Biochemist: What is the starting design, and how does it sit?

The target, a thermonuclease family protein from uncultured Roseibium sp.: MWTTEPVRVDRKNQKLPRAPDRRLSEPFPDHIYIPKSVRVSDSATFQVDDDIFRLAFLDPVPPQKVCKTVEGRRWSCGLRARTNLRAMIAGKQIKCRHTGQTEQGVRLVNCEVHFGATLAEDLLRSGSAIIKPDAPAELTKAATVGVETRAGIWGDAEFLNANAGGGP

The 84-residue minibinder: QDATPHQIELPNGGIIEYGGDSKIDIVLTPKDATPEILEKAIKKNIDKLKKYDLDVEVFMENADKKTVKKIKKLIKRILKKYAQ

Structure prediction before any mutation:
Amino acid sequence: MWTTEPVRVDRKNQKLPRAPDRRLSEPFPDHIYIPKSVRVSDSATFQVDDDIFRLAFLDPVPPQKVCKTVEGRRWSCGLRARTNLRAMIAGKQIKCRHTGQTEQGVRLVNCEVHFGATLAEDLLRSGSAIIKPDAPAELTKAATVGVETRAGIWGDAEFLNANAGGGP
Amino acid sequence: QDATPHQIELPNGGIIEYGGDSKIDIVLTPKDATPEILEKAIKKNIDKLKKYDLDVEVFMENADKKTVKKIKKLIKRILKKYAQ
């Protein structure tokens, strides 16, 4: 019988670590120091030394995305989404859980920003990332806030119409 | 730099963004990716842009790596020309 909560033991797609009891019980056992010079390639992807990390269950807002409000005002929402991730992690020690790896060797992670909140949740609430269909329910709730408040990418009239069933 | 970035709008929907970090970020449509448009925009705004390291990152939708690299080199040459 494994736990009903995903934060205790990751899926069996990870190689089993030598398991100090502390790691099995902690939701975010991996501590990563993020230098101020961190390379953030998009709103879901950052690199520390040779390790490339992607926030699990998110697609980035493409950095080249230019949003346009219903009033026609343009702004660089893709670059702003990337800056939001950078601002949340640069120069900080963050607590993460490694949840998988892409074929290209990119490490999939879920990370705590502050007590009770994850990076993914905060990015979704601000419309700075796009939720994947297979994401767990807490991420769906955060993404709904972003949609309802027209945050970030959801302030783009075409994107809202195409992805959330239409604007006002 | 975590300050709110500033934007320069290009005629065909592109944006030059600066002041958000150490880089100048440039999002281009194909129609804005010409020497004439880029030179005019950079020359007009050079006093603001030259306050940064002039490290440039270029983004273009549907452009291959060679095209982006070529446009990045062009932009760096224009910046060098007018930042003196």

Structural biologist: The binder lays its sheet across target Val66, Trp75, Ser76 and Leu79, while its acidic side chains pair with target Arg74, Arg80, Arg82 and Arg86. All structures and outcomes here are computed, not measured.

Biochemist: The first round changes binder glycine 13 to glutamine. What happens?

Structural biologist: Gly13, on the second strand, grazes target Val66 and Arg74. Predicted binding is reduced, and no reliable pose emerges. There may be little room for a side chain.

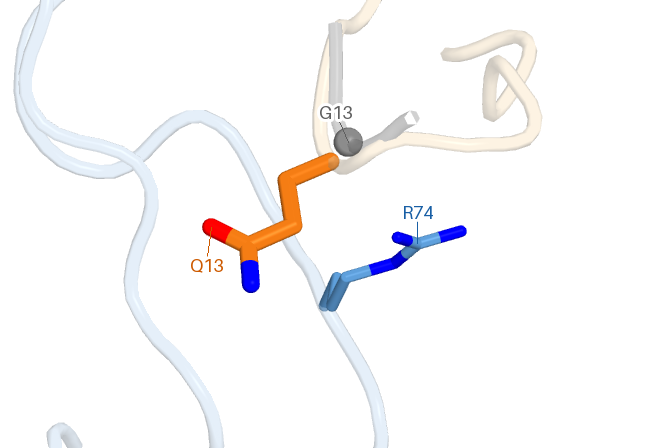
Glycine 13 to glutamine near target Arg74, with the old residue gray, the new orange and the target blue. Only one of the repeated predictions is pictured each time, with dashes for its possible hydrogen bonds; the discussion ignores those that don't recur across predictions.

Biochemist: What about glutamate 17 to arginine, aspartate 25 to asparagine and glutamate 61 to arginine?

Structural biologist: Glu17 contacts target Ser76, Leu79 and Arg80; Asp25 meets target Leu79 and Arg82; Glu61 brushes target Gln64. The trio falls far behind in the prediction, with no dependable pose. Added positive charge probably suits this arginine-rich surface poorly, though no substitution can be singled out.

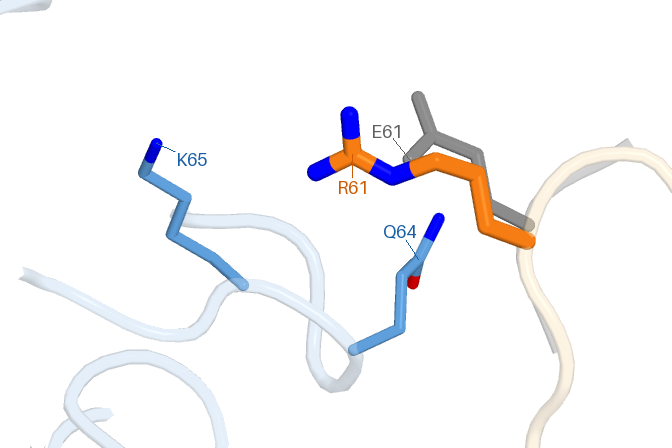
Glutamate 61 to arginine, overlaid on the earlier pose, near target Gln64 and Lys65.

Biochemist: Aspartate 21 to glutamate?

Structural biologist: Asp21, in a loop, forms a salt bridge with target Arg86. The variant is predicted to bind worse, and its placement is uncertain. The charge is preserved, so the extra length may be responsible.

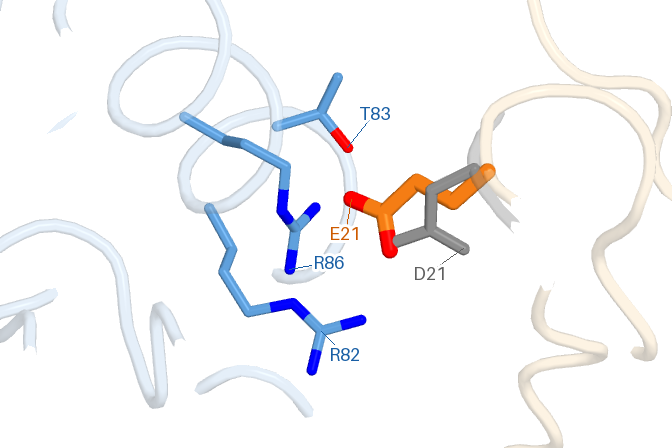
Aspartate 21 to glutamate, overlaid on the earlier pose, near target Arg82, Thr83 and Arg86.

Biochemist: Aspartate 25 to glutamate, phenylalanine 59 to alanine and lysine 65 to glutamate?

Structural biologist: Asp25 pairs with target Arg82, and Phe59, on the fourth strand, rests against target Pro63, Gln64, Leu79 and Arg82. Binder Lys65, on the second helix, has no lasting contact. Predicted binding is greatly improved, making this the running best.

The binder repositions, losing its bridge from Asp21. Glu25 reaches target Ser76 and Arg80, Ala59 keeps the old packing except with Arg82, and Glu65 pairs with target Arg39. Reduced bulk and the new charge pair could both help, but their contributions cannot be separated.

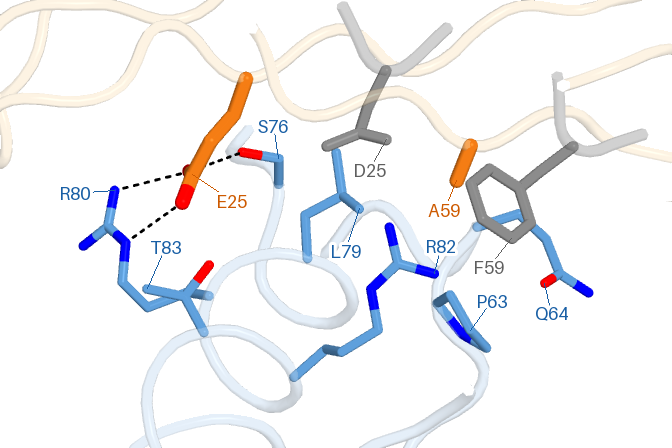
Phenylalanine 59 to alanine and aspartate 25 to glutamate, with target Pro63, Gln64, Ser76, Leu79, Arg80 and Arg82.

Biochemist: Glutamate 17 to tyrosine, isoleucine 26 to tyrosine and valine 58 to tryptophan?

Structural biologist: Glu17 engages target Trp75, Ser76 and Arg80. Ile26 skims target Leu79, and Val58's backbone hydrogen-bonds to target Arg82. This is predicted to bind much worse, without a trustworthy pose. Losing the carboxylate or crowding the sheet with rings could explain it.

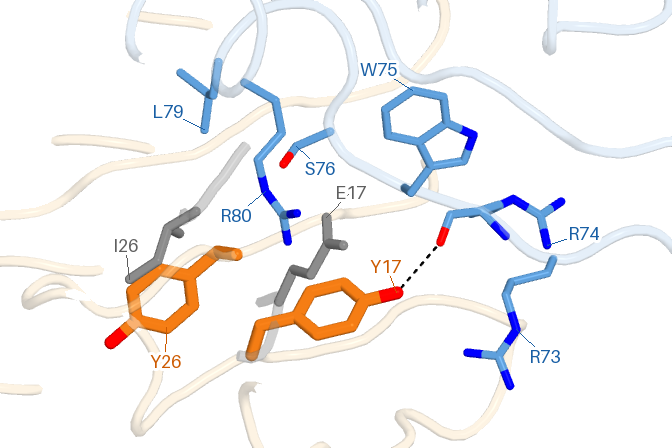
Glutamate 17 and isoleucine 26 to tyrosine, with target Trp75, Ser76, Leu79 and Arg80.

Biochemist: Proline 30 to lysine?

Structural biologist: Pro30 sits in a loop with no persistent target contact. The variant comes out behind in the prediction. Lys30 makes none either, but Val58 loses its bond to target Arg82. Perhaps proline's rigidity helps position the sheet.

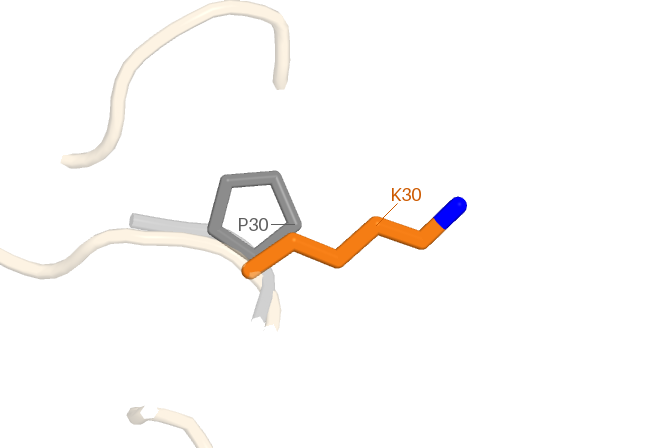
Proline 30 to lysine, with no target residue close enough to draw.

Biochemist: Glutamate 9 to proline, glycine 14 to methionine and alanine 59 to leucine?

Structural biologist: Glu9 pairs with target Arg74, which Gly14 just brushes; Ala59 lies against target Pro63, Gln64 and Leu79. Predicted binding is sharply reduced, and the pose is unresolved. Proline may disrupt the first strand, or either larger side chain may crowd its neighbors.

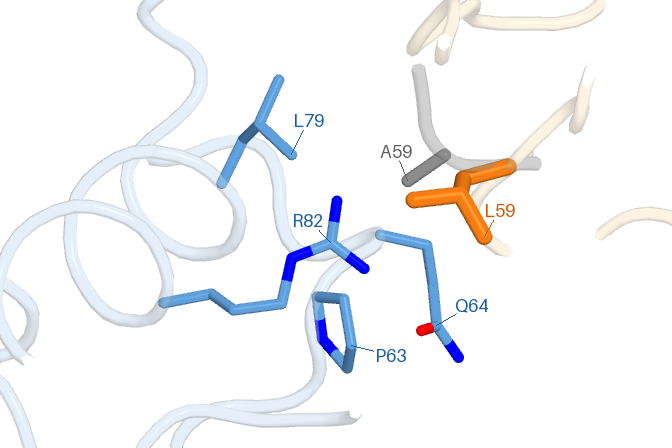
Alanine 59 to leucine, with target Pro63, Gln64, Leu79 and Arg82.

Biochemist: Glutamate 25 to asparagine?

Structural biologist: Glu25, on the third strand, touches target Ser76 and Leu79 and pairs with Arg80. Asparagine comes out ahead in the prediction and is carried forward. In a shifted pose, Asn25 gives up the salt bridge but keeps the hydrogen bond to Ser76, packing against it and Leu79. A compact amide seems to fit here, so the earlier trio containing Asn25 may have suffered from its arginines or its different background.

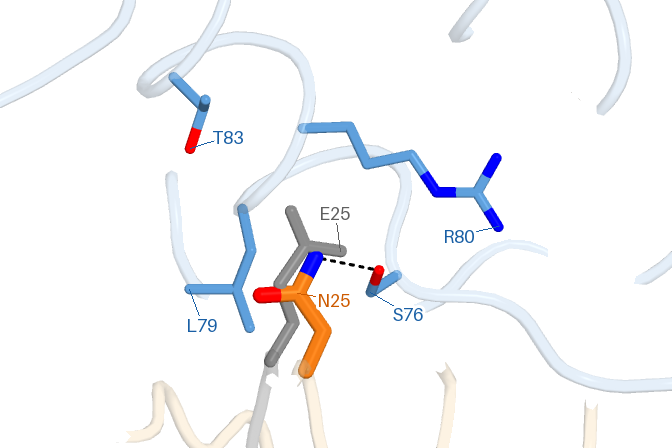
Glutamate 25 to asparagine, with target Ser76, Leu79, Arg80 and Thr83.

Biochemist: Glutamine 7 to threonine?

Structural biologist: Gln7, on the first strand, now hydrogen-bonds to target Arg73. Predicted binding is essentially unchanged, so glutamine stays. Thr7 makes no stable contact, suggesting that bond contributes little.

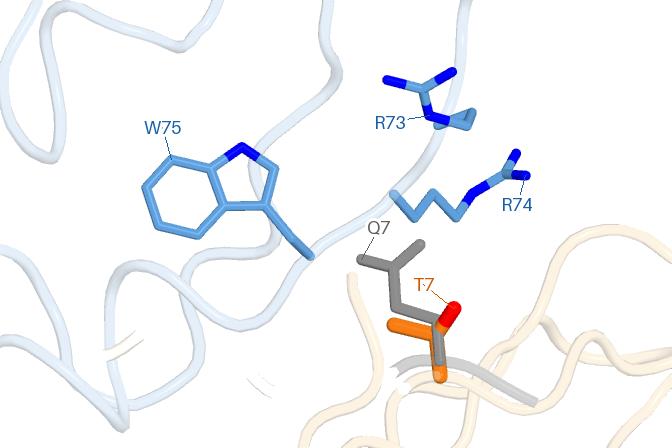
Glutamine 7 to threonine, with target Arg73, Arg74 and Trp75.

Biochemist: Glutamate 57 to glutamine?

Structural biologist: Glu57, on the fourth strand, lies against target Leu79 and pairs with Arg82. The two come out about level in the prediction, and glutamate remains. Gln57 keeps the packing and hydrogen-bonds to target Arg82 and Thr83, plausibly compensating for the lost salt bridge.

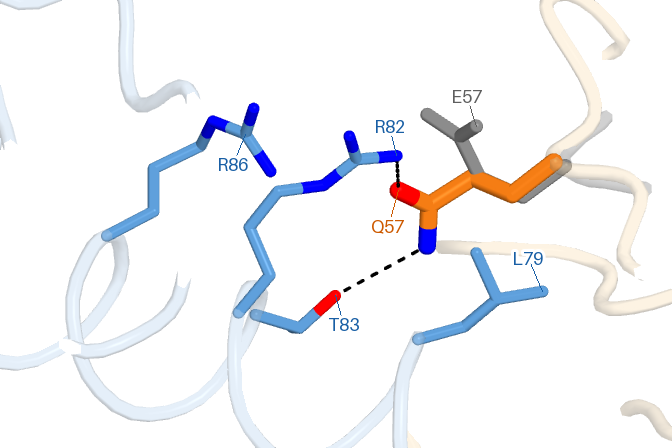
Glutamate 57 to glutamine, with target Leu79, Arg82, Thr83 and Arg86.

Biochemist: Valine 27 to tyrosine?

Structural biologist: Val27, on the third strand, nestles against target Val66, Arg74, Trp75 and Ser76. Tyrosine is predicted to bind far worse. It touches target Gln64 and Val66 as the binder moves, breaking Glu17's bridge to target Arg80 and Asn25's bond to target Ser76. The ring is probably too large.

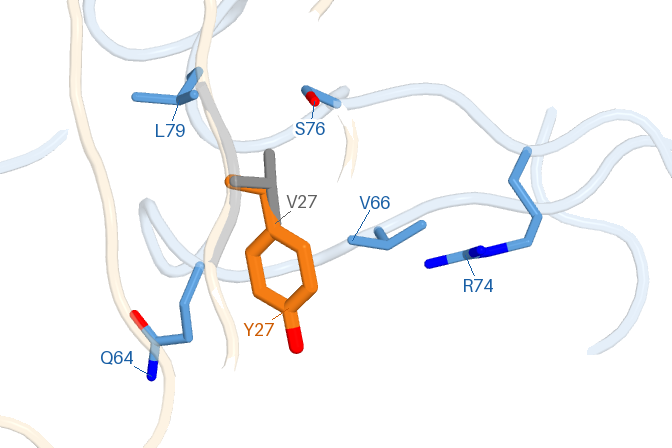
Valine 27 to tyrosine, the old binder overlaid on the new pose, with target Gln64, Val66, Arg74, Ser76 and Leu79.

Biochemist: Valine 68 to leucine?

Structural biologist: Val68, on the second helix, only grazes target Gln64. Predicted binding hardly moves, and valine is kept. Leu68 makes fuller contact with Gln64, apparently too peripheral to matter.

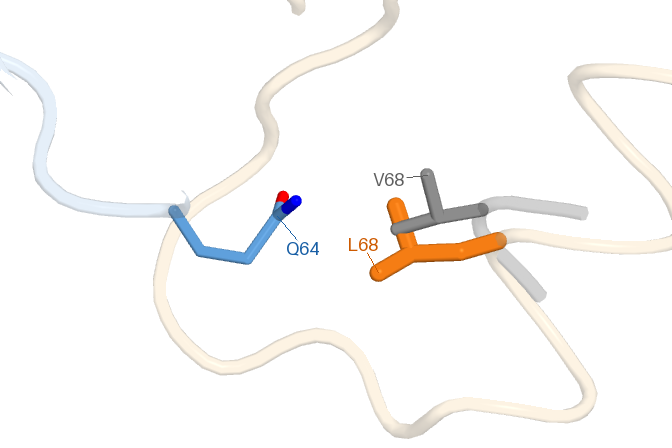
Valine 68 to leucine beside target Gln64.

Biochemist: Glutamate 17 to glutamine?

Structural biologist: Glu17, on the second strand, rests on target Trp75, hydrogen-bonds to Ser76's backbone and side chain, and pairs with Arg80. Predicted binding is reduced. Gln17 retains those hydrogen bonds, but the salt bridge disappears, the pose shifts and Asn25 loses its bond to target Ser76. With the shape so similar, charge likely matters.

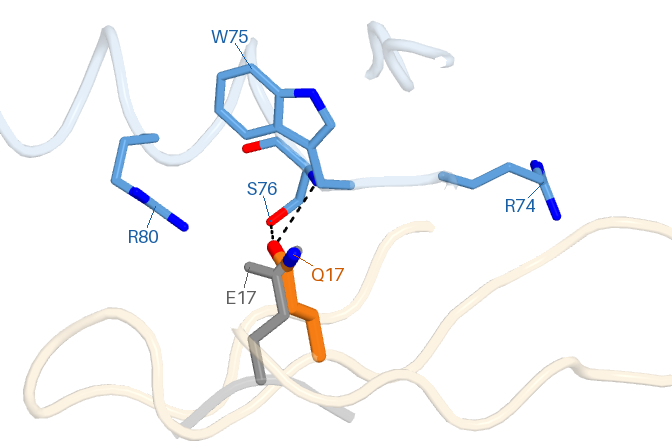
Glutamate 17 to glutamine, with target Arg74, Trp75, Ser76 and Arg80.

Biochemist: Glutamate 17 to methionine?

Structural biologist: Against the same Glu17 contacts, methionine comes out behind in the prediction. The binder shifts, and Met17 touches only target Leu79. Hydrophobic packing apparently cannot replace the polar network.

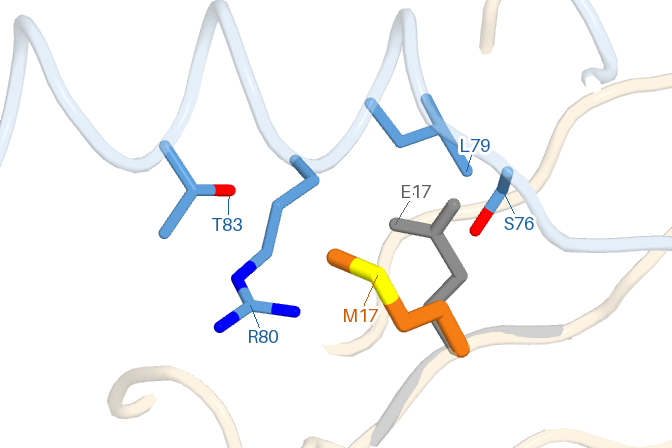
Glutamate 17 to methionine, the old binder overlaid on the new pose, with target Ser76, Leu79, Arg80 and Thr83.

Biochemist: Glutamate 9 to arginine?

Structural biologist: In the running best, Glu9 only brushes target Arg73. Predicted binding is about the same, and glutamate stays. Arg9 puts positive charge near Arg73, perhaps tolerated because side chains at this edge can move apart.

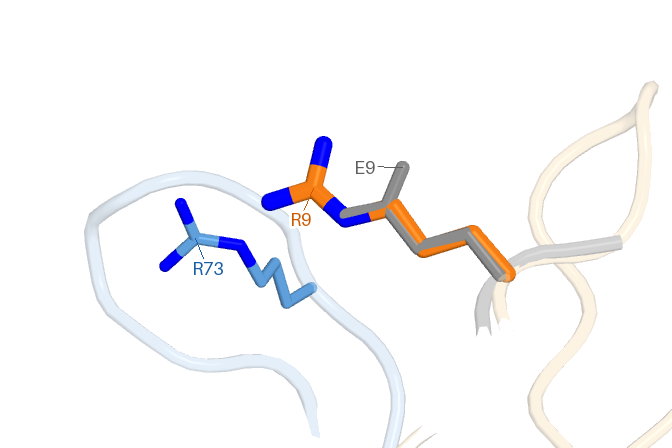
Glutamate 9 to arginine beside target Arg73.

Biochemist: Glutamate 36 to lysine?

Structural biologist: Glu36, on the first helix, has no sustained target contact. Lysine is predicted to bind better and becomes the running best. It makes no such contact either, but the pose shifts, with Gln7 and Glu9 engaging target Arg74. The contacts do not explain how this substitution causes that.

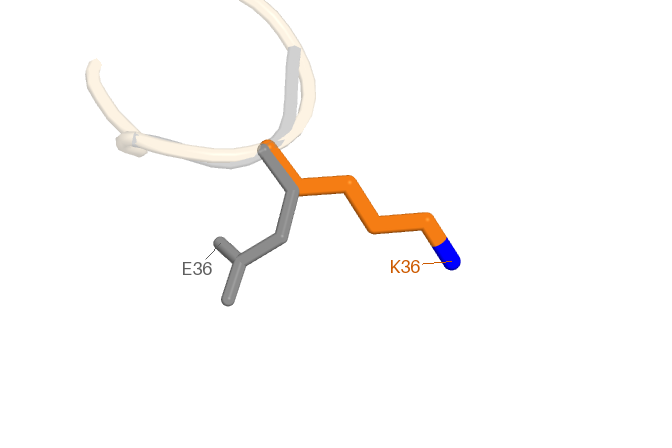
Glutamate 36 to lysine, the old binder overlaid on the new pose, with no target residue close enough to draw.

Biochemist: Which design is best overall?

Structural biologist: That one, carrying Asn25, Lys36, Ala59 and Glu65. It is predicted to bind far better than the start, with a confidently modelled interface.

Its sequence: QDATPHQIELPNGGIIEYGGDSKINIVLTPKDATPKILEKAIKKNIDKLKKYDLDVEVAMENADEKTVKKIKKLIKRILKKYAQ

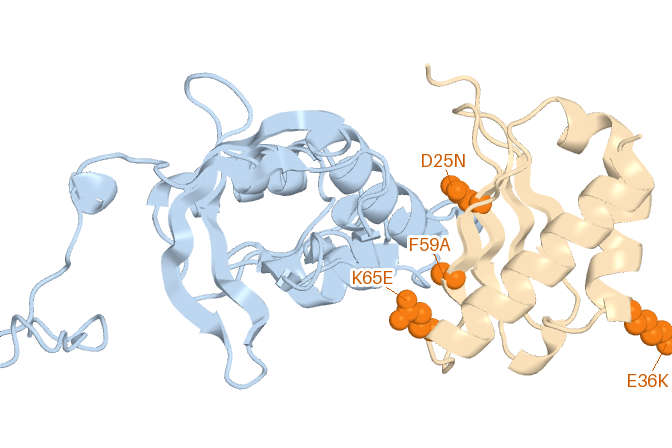
The final complex, target pale blue and binder pale orange, with side chains that differ from the start as orange spheres.

Biochemist: So what does this target want?

Structural biologist: The predictions favor a close-fitting sheet with well-placed acids. Binder position 17 wants glutamate, linking target Ser76 and Arg80, and position 25 favors a compact amide beside Ser76 and Leu79. Binder Ile15, Val27 and Ala59 supply nonpolar packing across target Pro63, Gln64, Val66, Trp75 and Leu79. Position 57 accepts glutamate or glutamine against target Arg82. Binder Glu65 pairs with target Arg39, although, like Ala59, its benefit is never isolated.

Binder Lys36 is favored for unclear reasons, while positions 7, 9 and 68 tolerate some change. The predictions argue against neutralizing Glu17, putting a bulky ring at 27, lengthening Asp21, or replacing Gly13 with glutamine or Pro30 with lysine.